# Side-chain changes in a minibinder against V-type ATP synthase subunit F

The target is V-type ATP synthase subunit F from Nitrososphaerota, possibly a single domain of it: MKIFTVGSKSFVTSFQLAGVPGIISESPQKALEDIKKLTDDSDVGLVLVSDDITESINDELTALRAEKSTLVFALPATGSEKTEVDYRVMLKKILGV

The starting design is a helical minibinder of 63 residues: SPPPKEVLIERIEIAAEAGDMTAAAAAIKQLVENYFKNRKEMEEIVLEIQKAFKKGIEKAKKQ

Predicted starting complex, target first:
Amino acid sequence: MKIFTVGSKSFVTSFQLAGVPGIISESPQKALEDIKKLTDDSDVGLVLVSDDITESINDELTALRAEKSTLVFALPATGSEKTEVDYRVMLKKILGV
Amino acid sequence: SPPPKEVLIERIEIAAEAGDMTAAAAAIKQLVENYFKNRKEMEEIVLEIQKAFKKGIEKAKKQ
Repeated sequence: MKIFTVGSKSFVTSFQLAGVPGIISESPQKALEDIKKLTDDSDVGLVLVSDDITESINDELTALRAEKSTLVFALPATGSEKTEVDYRVMLKKILGV
Repeated sequence: SPPPKEVLIERIEIAAEAGDMTAAAAAIKQLVENYFKNRKEMEEIVLEIQKAFKKGIEKAKKQ
């Protein structure tokens, strides 16, 4: 079982230094394509996505979570905006699977 | 043998407080590789990871 990341260069690079492979995807459309490919790979059990891309592709991620056994969830991107984002809103989106 | 689940979760919180995403990533990797065995545990681990991040970020903001 493998872990992959999808997201901004800084997010993906931080995980790569820890030994977690990833795909740098700096647009929502590219990120969605990369996530879809990873959810089709039976060796991939977990995909971590940088928070800064989930807002514009949330509906499609929800559909993937319903169709695939692969777990997809978002983490805060390092150096992202000073955020007061409601943590519960983020958890609700992840728990929708 | 791998560190206990509770130790790894604590490491995520500490790393998030320090802004050390690489240390957080290392702890997440160990947690998933050693404790991610079935769908129920997958969901529990995701919740614990998110909770630990939130706690660490909140502590950093209060300093």

The site is largely hydrophobic. The binder's second helix lies against the target segment from Ser14 to Val20, including Phe15, and reaches the strand residues Ile3 and Leu46. Its third helix follows the target from Leu71 to Pro76.

All structures, and every rise or fall in binding, are computed predictions that no measurement has confirmed. Each variant is compared with its parent, the best design up to that point.

## K5R/T22V/I57Y

With K5R/T22V/I57Y, computed binding goes up, and the variant becomes the parent. Binder Thr22 hydrogen-bonds to the backbone of target Ser14 and touches Leu17 and Ala18. The similarly sized valine gives up that bond and rests against Ser14 and Leu17. Binder Tyr57 only grazes target Ala77, where isoleucine lay on Pro76, and position 5 has no lasting contact. These contacts do not clearly explain the gain, and no single change can be credited.

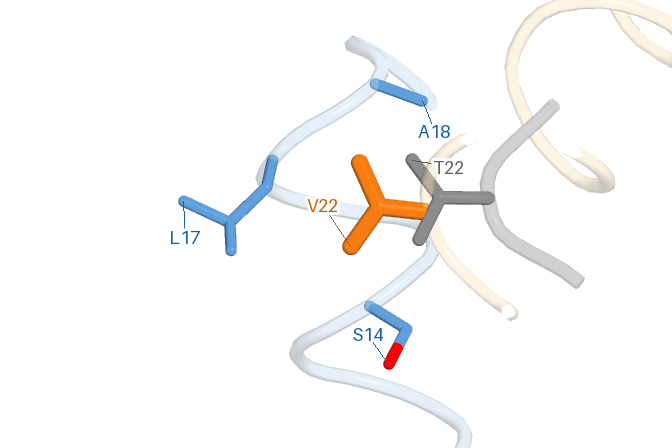
T22V beside target Ser14, Leu17 and Ala18, with the old side chain gray, the new one orange and target residues blue. Throughout, dashed lines are the polar contacts of just the one model drawn; only those that persist from model to model count as bonds in the text.

## V46A

Computed binding goes up with V46A, which is carried forward. In the third helix, binder Val46 touches target Leu46 and Phe73, whereas alanine retains only Phe73. Neighbouring contacts rearrange: binder Ile28 reaches target Leu48, binder Met42 reaches target Met1, and binder Phe36 moves from Met1 to target Leu46. The smaller side chain may let the helices settle better onto the target's strands.

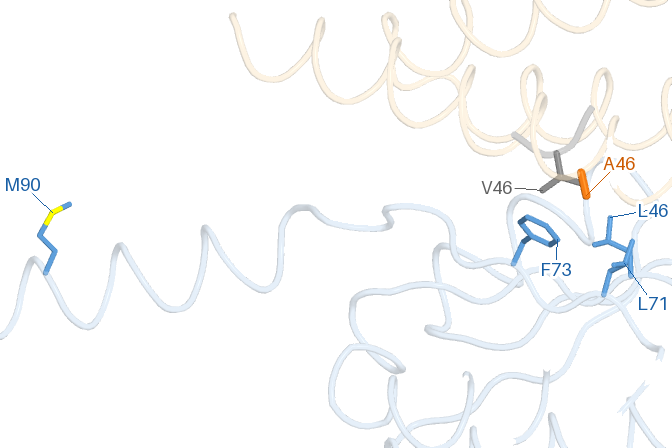
V46A with target Leu46, Leu71, Phe73 and Met90.

## A16V/F53Y

The pair A16V/F53Y raises computed binding and joins the parent. Binder Tyr53 preserves the phenylalanine's contacts with target Leu75 and Pro76, while position 16 stays out of the interface. Nearby binder residues, however, now engage: Ile14 meets target Lys93, Glu17 meets target Val89, and Ala18 forms a backbone hydrogen bond with target Asp86. The wider interface may contribute, although the two changes cannot be separated.

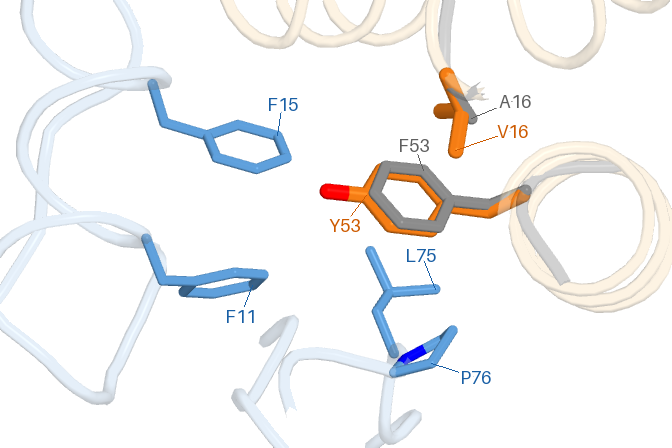
F53Y and A16V with target Phe11, Phe15, Leu75 and Pro76, the old binder superposed on the new pose.

## I28Y/R39N

Under I28Y/R39N, computed binding goes down sharply, and the parent stands. In the parent, binder Ile28 sits against target Phe15, and binder Arg39 lies along target Ser69 and Leu71, hydrogen-bonding to the Ser69 backbone. The variant cannot be placed reliably. Tyrosine may be too bulky and polar for the patch around Phe15, and asparagine too short to replace arginine.

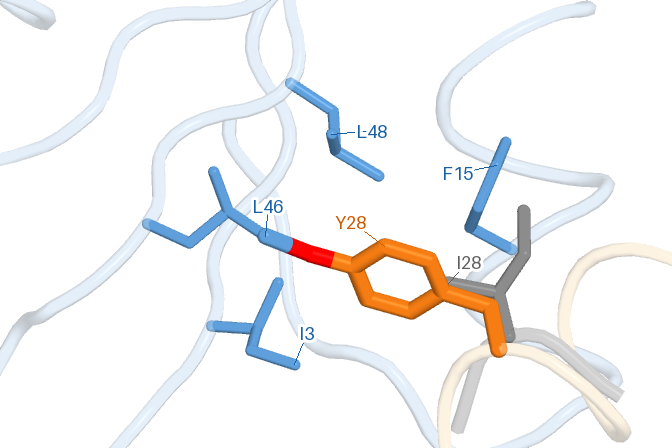
I28Y with target Ile3, Phe15, Leu46 and Leu48.

## Q50V

Q50V leaves computed binding about level and is not retained. Binder Gln50 contacts target Phe73 and Leu75 and hydrogen-bonds to the backbone of Ala74. Valine keeps the nonpolar contacts without the bond, suggesting that the bond is dispensable or that hydrophobic packing offsets its loss.

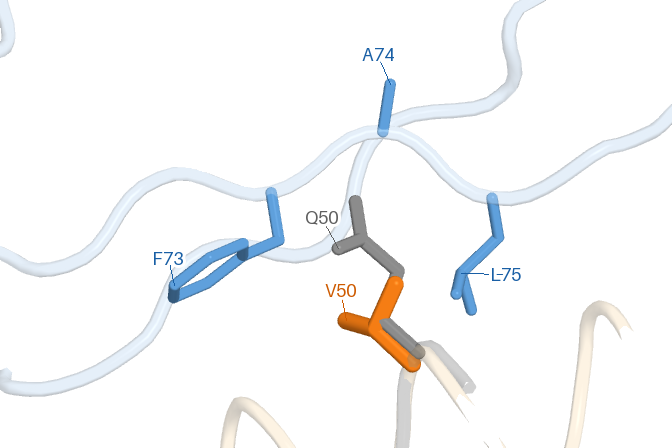
Q50V with target Phe73, Ala74 and Leu75.

## I28F

The single change I28F sends computed binding steeply down and is discarded. Where isoleucine touches target Phe15, the phenylalanine ring also meets Ile3, Leu46 and Leu48. Yet the binder shifts, losing its contacts with target Asp86, Val89 and Lys93. The ring probably acts as a wedge, adding local contacts at the expense of the overall fit.

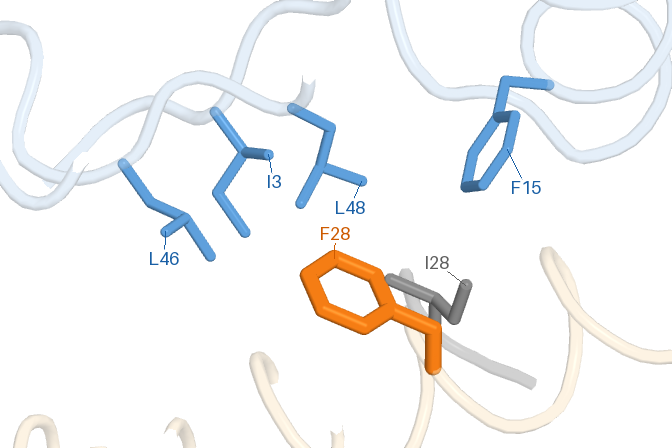
I28F among target Ile3, Phe15, Leu46 and Leu48.

## K29L/Q50R

Computed binding falls far below the parent's with K29L/Q50R, so neither change is kept. The parent's Lys29 lies over target Gly19 and Val20, and its Gln50 bonds to the target backbone at Ala74. No dependable arrangement emerges for the variant. Branched leucine may fit the loop less well than flexible lysine, or arginine may bring an unwelcome charge beside target Phe73 and Leu75.

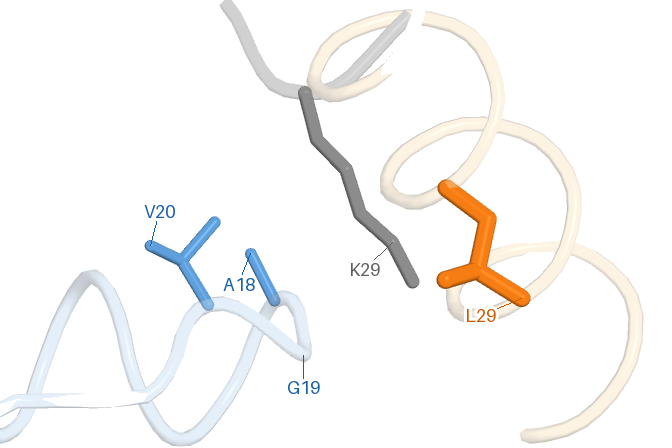
K29L with target Ala18, Gly19 and Val20, the variant superposed on the parent's pose.

## V22Y/Y53Q/Q63H

For V22Y/Y53Q/Q63H, computed binding goes down by a wide margin, and the parent remains. Before the changes, binder Val22 nestles among target Ser14, Leu17 and Ala18, binder Tyr53 covers target Leu75 and Pro76, and binder Gln63 hydrogen-bonds to target Lys82. The variant's position is uncertain. Crowding at 22 and loss of the ring at 53 are plausible causes, but neither is isolated.

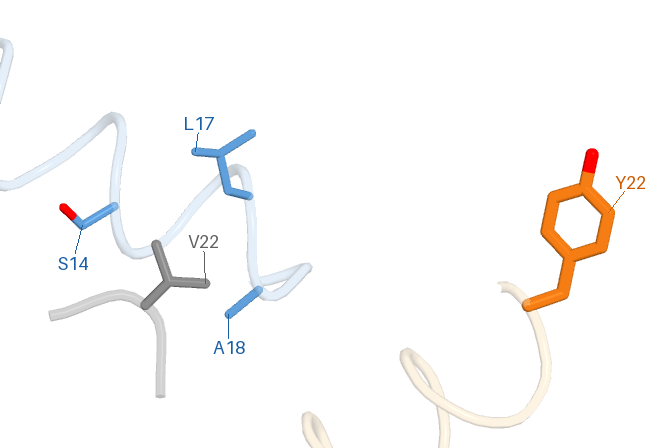
V22Y with target Ser14, Leu17 and Ala18, the variant overlaid on the parent's pose.

## A25W

A25W brings a large drop in computed binding and is set aside. Binder Ala25 puts its methyl group directly against target Phe15, and with tryptophan there is no trustworthy model of the complex. The binder and target helices probably approach too closely here to admit an indole ring.

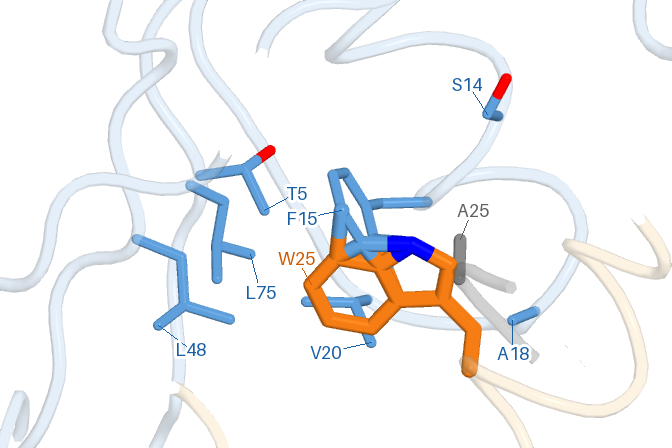
A25W with surrounding target residues, including Ser14, Phe15, Ala18, Val20 and Leu48.

## I14Y

Computed binding holds roughly steady with I14Y, and the parent is unchanged. Binder Ile14 touches target Met90 and Lys93, while tyrosine finds no stable partner, and binder Ala18 no longer rests against target Asp86. This edge of the interface appears to contribute little.

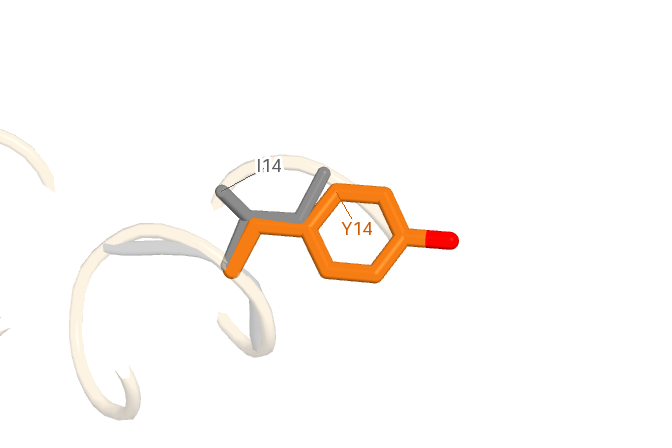
I14Y, with the old binder superposed on the new pose and no target residue near enough to draw.

## R39W/E43R

R39W/E43R makes little difference to computed binding and is not adopted. Binder Trp39 merely brushes target Ser69, giving up the arginine's hydrogen bond and its contact with Leu71. Binder position 43 touches target Leu71 with either charge, perhaps through the aliphatic part of the side chain. Unless the changes compensate for each other, the Ser69 bond seems inessential.

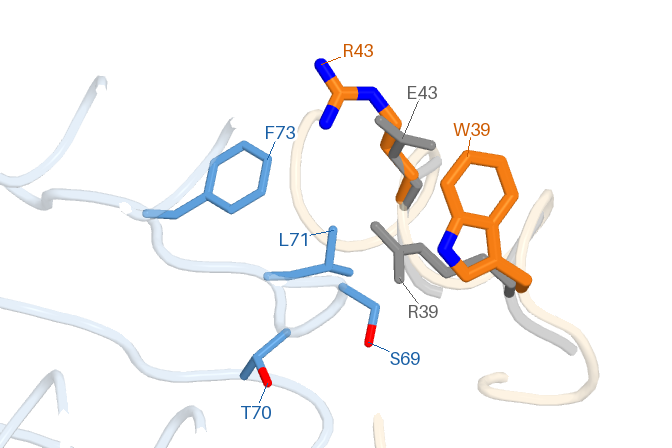
R39W and E43R with target Ser69, Thr70, Leu71 and Phe73.

## K59V

With K59V, computed binding is essentially unchanged, so the parent stays. Valine removes a positive charge near target Lys93 and makes no lasting contact itself. The binder's contacts with target Asp86, Val89 and Lys93 also disappear. Either both effects are small, or relief of repulsion balances the loss.

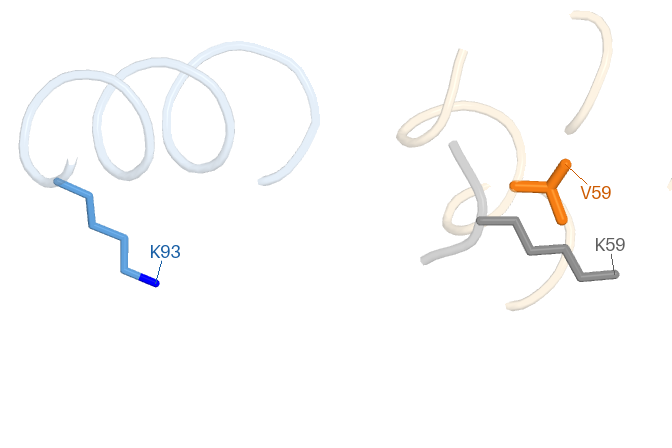
K59V beside target Lys93.

## D20N/Y53V/Y57I

Computed binding goes down markedly with D20N/Y53V/Y57I, and the variant is dropped. Binder Asn20 loses the aspartate's contact with target Val85, and binder Val53 holds target Pro76 but not Leu75. In the parent, Tyr57 now spans target Pro76, Ala77 and Thr78 and hydrogen-bonds to the Thr78 backbone, whereas isoleucine reaches only Pro76. The binder also shifts, suggesting that the two tyrosines help seat it along this loop.

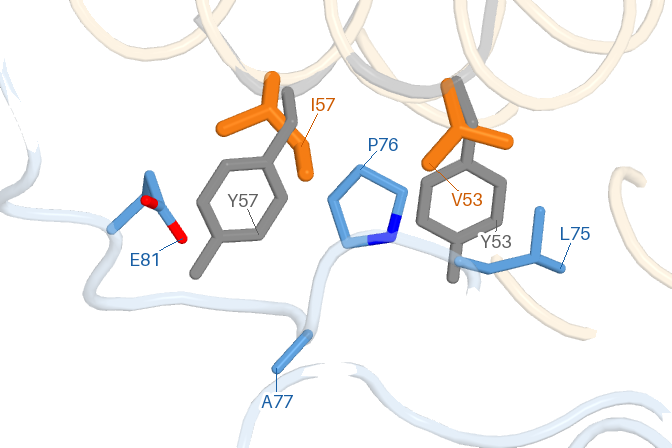
Y57I and Y53V with target Leu75, Pro76, Ala77 and Glu81, the old binder overlaid on the new pose.

## V22T/A25G/Y57I

V22T/A25G/Y57I lowers computed binding greatly and is not carried forward. Binder Thr22 restores the hydrogen bond to target Ser14, but binder Gly25 only skims target Phe15, Ala18 and Val20. Binder Ile57 again loses target Ala77 and Thr78, including the backbone bond. Thinner packing on both helices could account for the fall, though the share of each change is unknown.

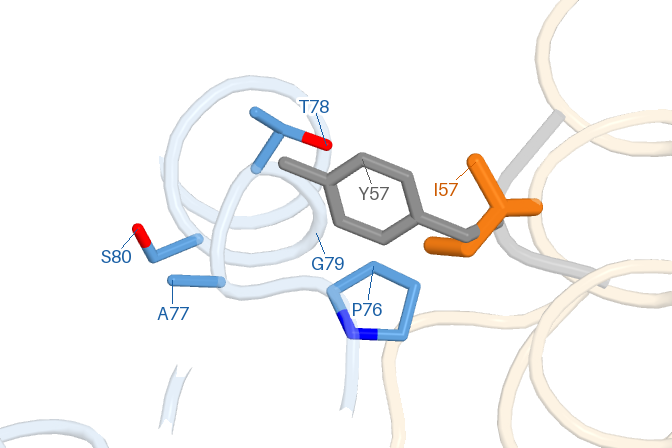
Y57I along the target loop from Pro76 to Ser80.

## F36A

On making F36A, computed binding goes up, giving a new parent. Phe36, in a binder loop, touches target Leu46, and alanine makes no persistent contact. Binder Met42 meanwhile exchanges target Gly45 for Leu46. Removing the ring may allow the flexible methionine to fit this hydrophobic surface better.

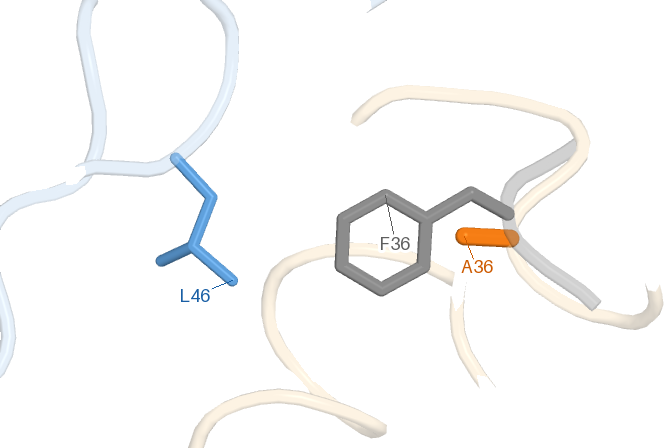
F36A beside target Leu46.

## A27Y/A60L

Computed binding rises with A27Y/A60L, and both changes are kept. Binder position 27 has no stable target contact before or after, and binder Leu60 loses the alanine's glancing contact with target Lys82. Contacts with target Asp86, Val89 and Lys93 are lost too. The interface does not explain the gain, which might arise within the binder itself.

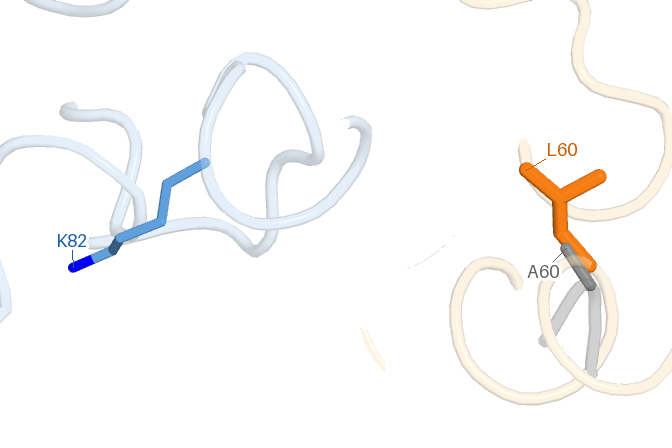
A60L beside target Lys82.

## K29E/A36I/Q50Y

The combination K29E/A36I/Q50Y drives computed binding far down, leaving the parent in place. The variant has no reliable placement to compare with the parent's, in which Lys29 meets target Gly19 and Val20, Ala36 is free of the target, and Gln50 lies along target Phe73 to Leu75. Charge reversal at 29 or added bulk at 36 or 50 could each be responsible.

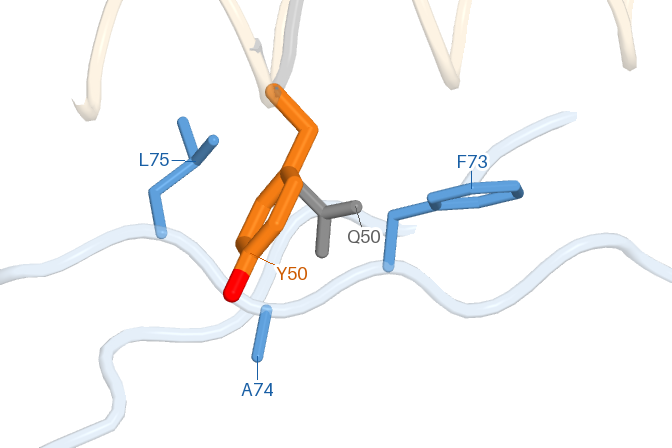
Q50Y with target Phe73, Ala74 and Leu75, the variant superposed on the parent's pose.

## A25G

Alone, A25G leaves computed binding about the same and is not kept. Glycine trades the alanine's packing against target Phe15 for light contact with Phe15, Ala18 and Val20, while binder Val22 gains target Ala18. The fall with V22T/A25G/Y57I therefore more likely reflects the other two changes or the combination, although the parents differ.

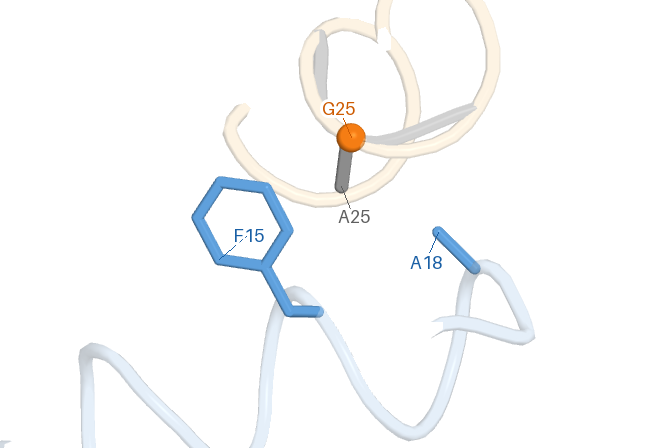
A25G with target Phe15 and Ala18, the old binder superposed on the new pose.

## The resulting design

The best design carries K5R/A16V/T22V/A27Y/F36A/V46A/F53Y/I57Y/A60L: SPPPREVLIERIEIAVEAGDMVAAAAYIKQLVENYAKNRKEMEEIALEIQKAYKKGYEKLKKQ

Its computed binding is far above that of the starting design, and its interface is predicted with confidence.

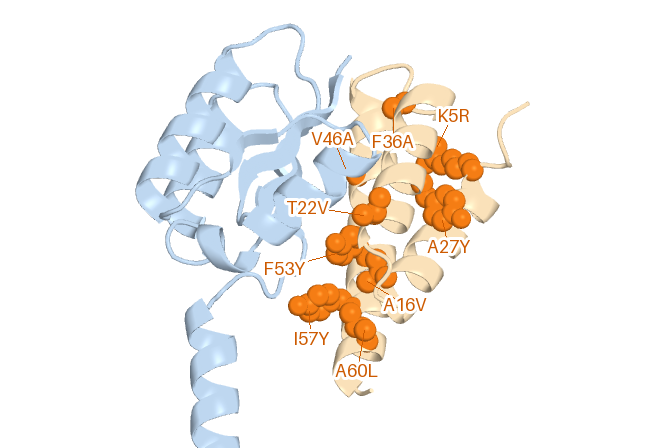
The whole complex, with the target pale blue, the binder pale orange and side chains that differ from the start as orange spheres.

## What the target wants from a binder

On the binder's second helix, the predictions favor compact side chains around target Phe15: valine at 22, alanine or glycine at 25, and isoleucine at 28. Large rings at 25 and 28 are the clearest things to avoid. Binder Lys29 is best retained, although it is only ever replaced alongside other changes.

Over target Leu46 and Phe73, the predictions favor alanine at binder positions 36 and 46, apparently leaving room for neighbours such as Met42. Binder position 50 accepts glutamine or valine, while variants containing arginine or tyrosine there fare poorly. Along target Leu75 to Thr78, larger side chains are favored, with tyrosines at binder positions 53 and 57 supplying broad contact and, from 57, a hydrogen bond to the backbone. Shrinking them appears costly, on the evidence of combined changes. The bond to target Ser69 and the contacts near target Asp86, Val89 and Lys93 seem optional, so predicted binding rests mainly on a close, uncrowded fit of the second and third helices.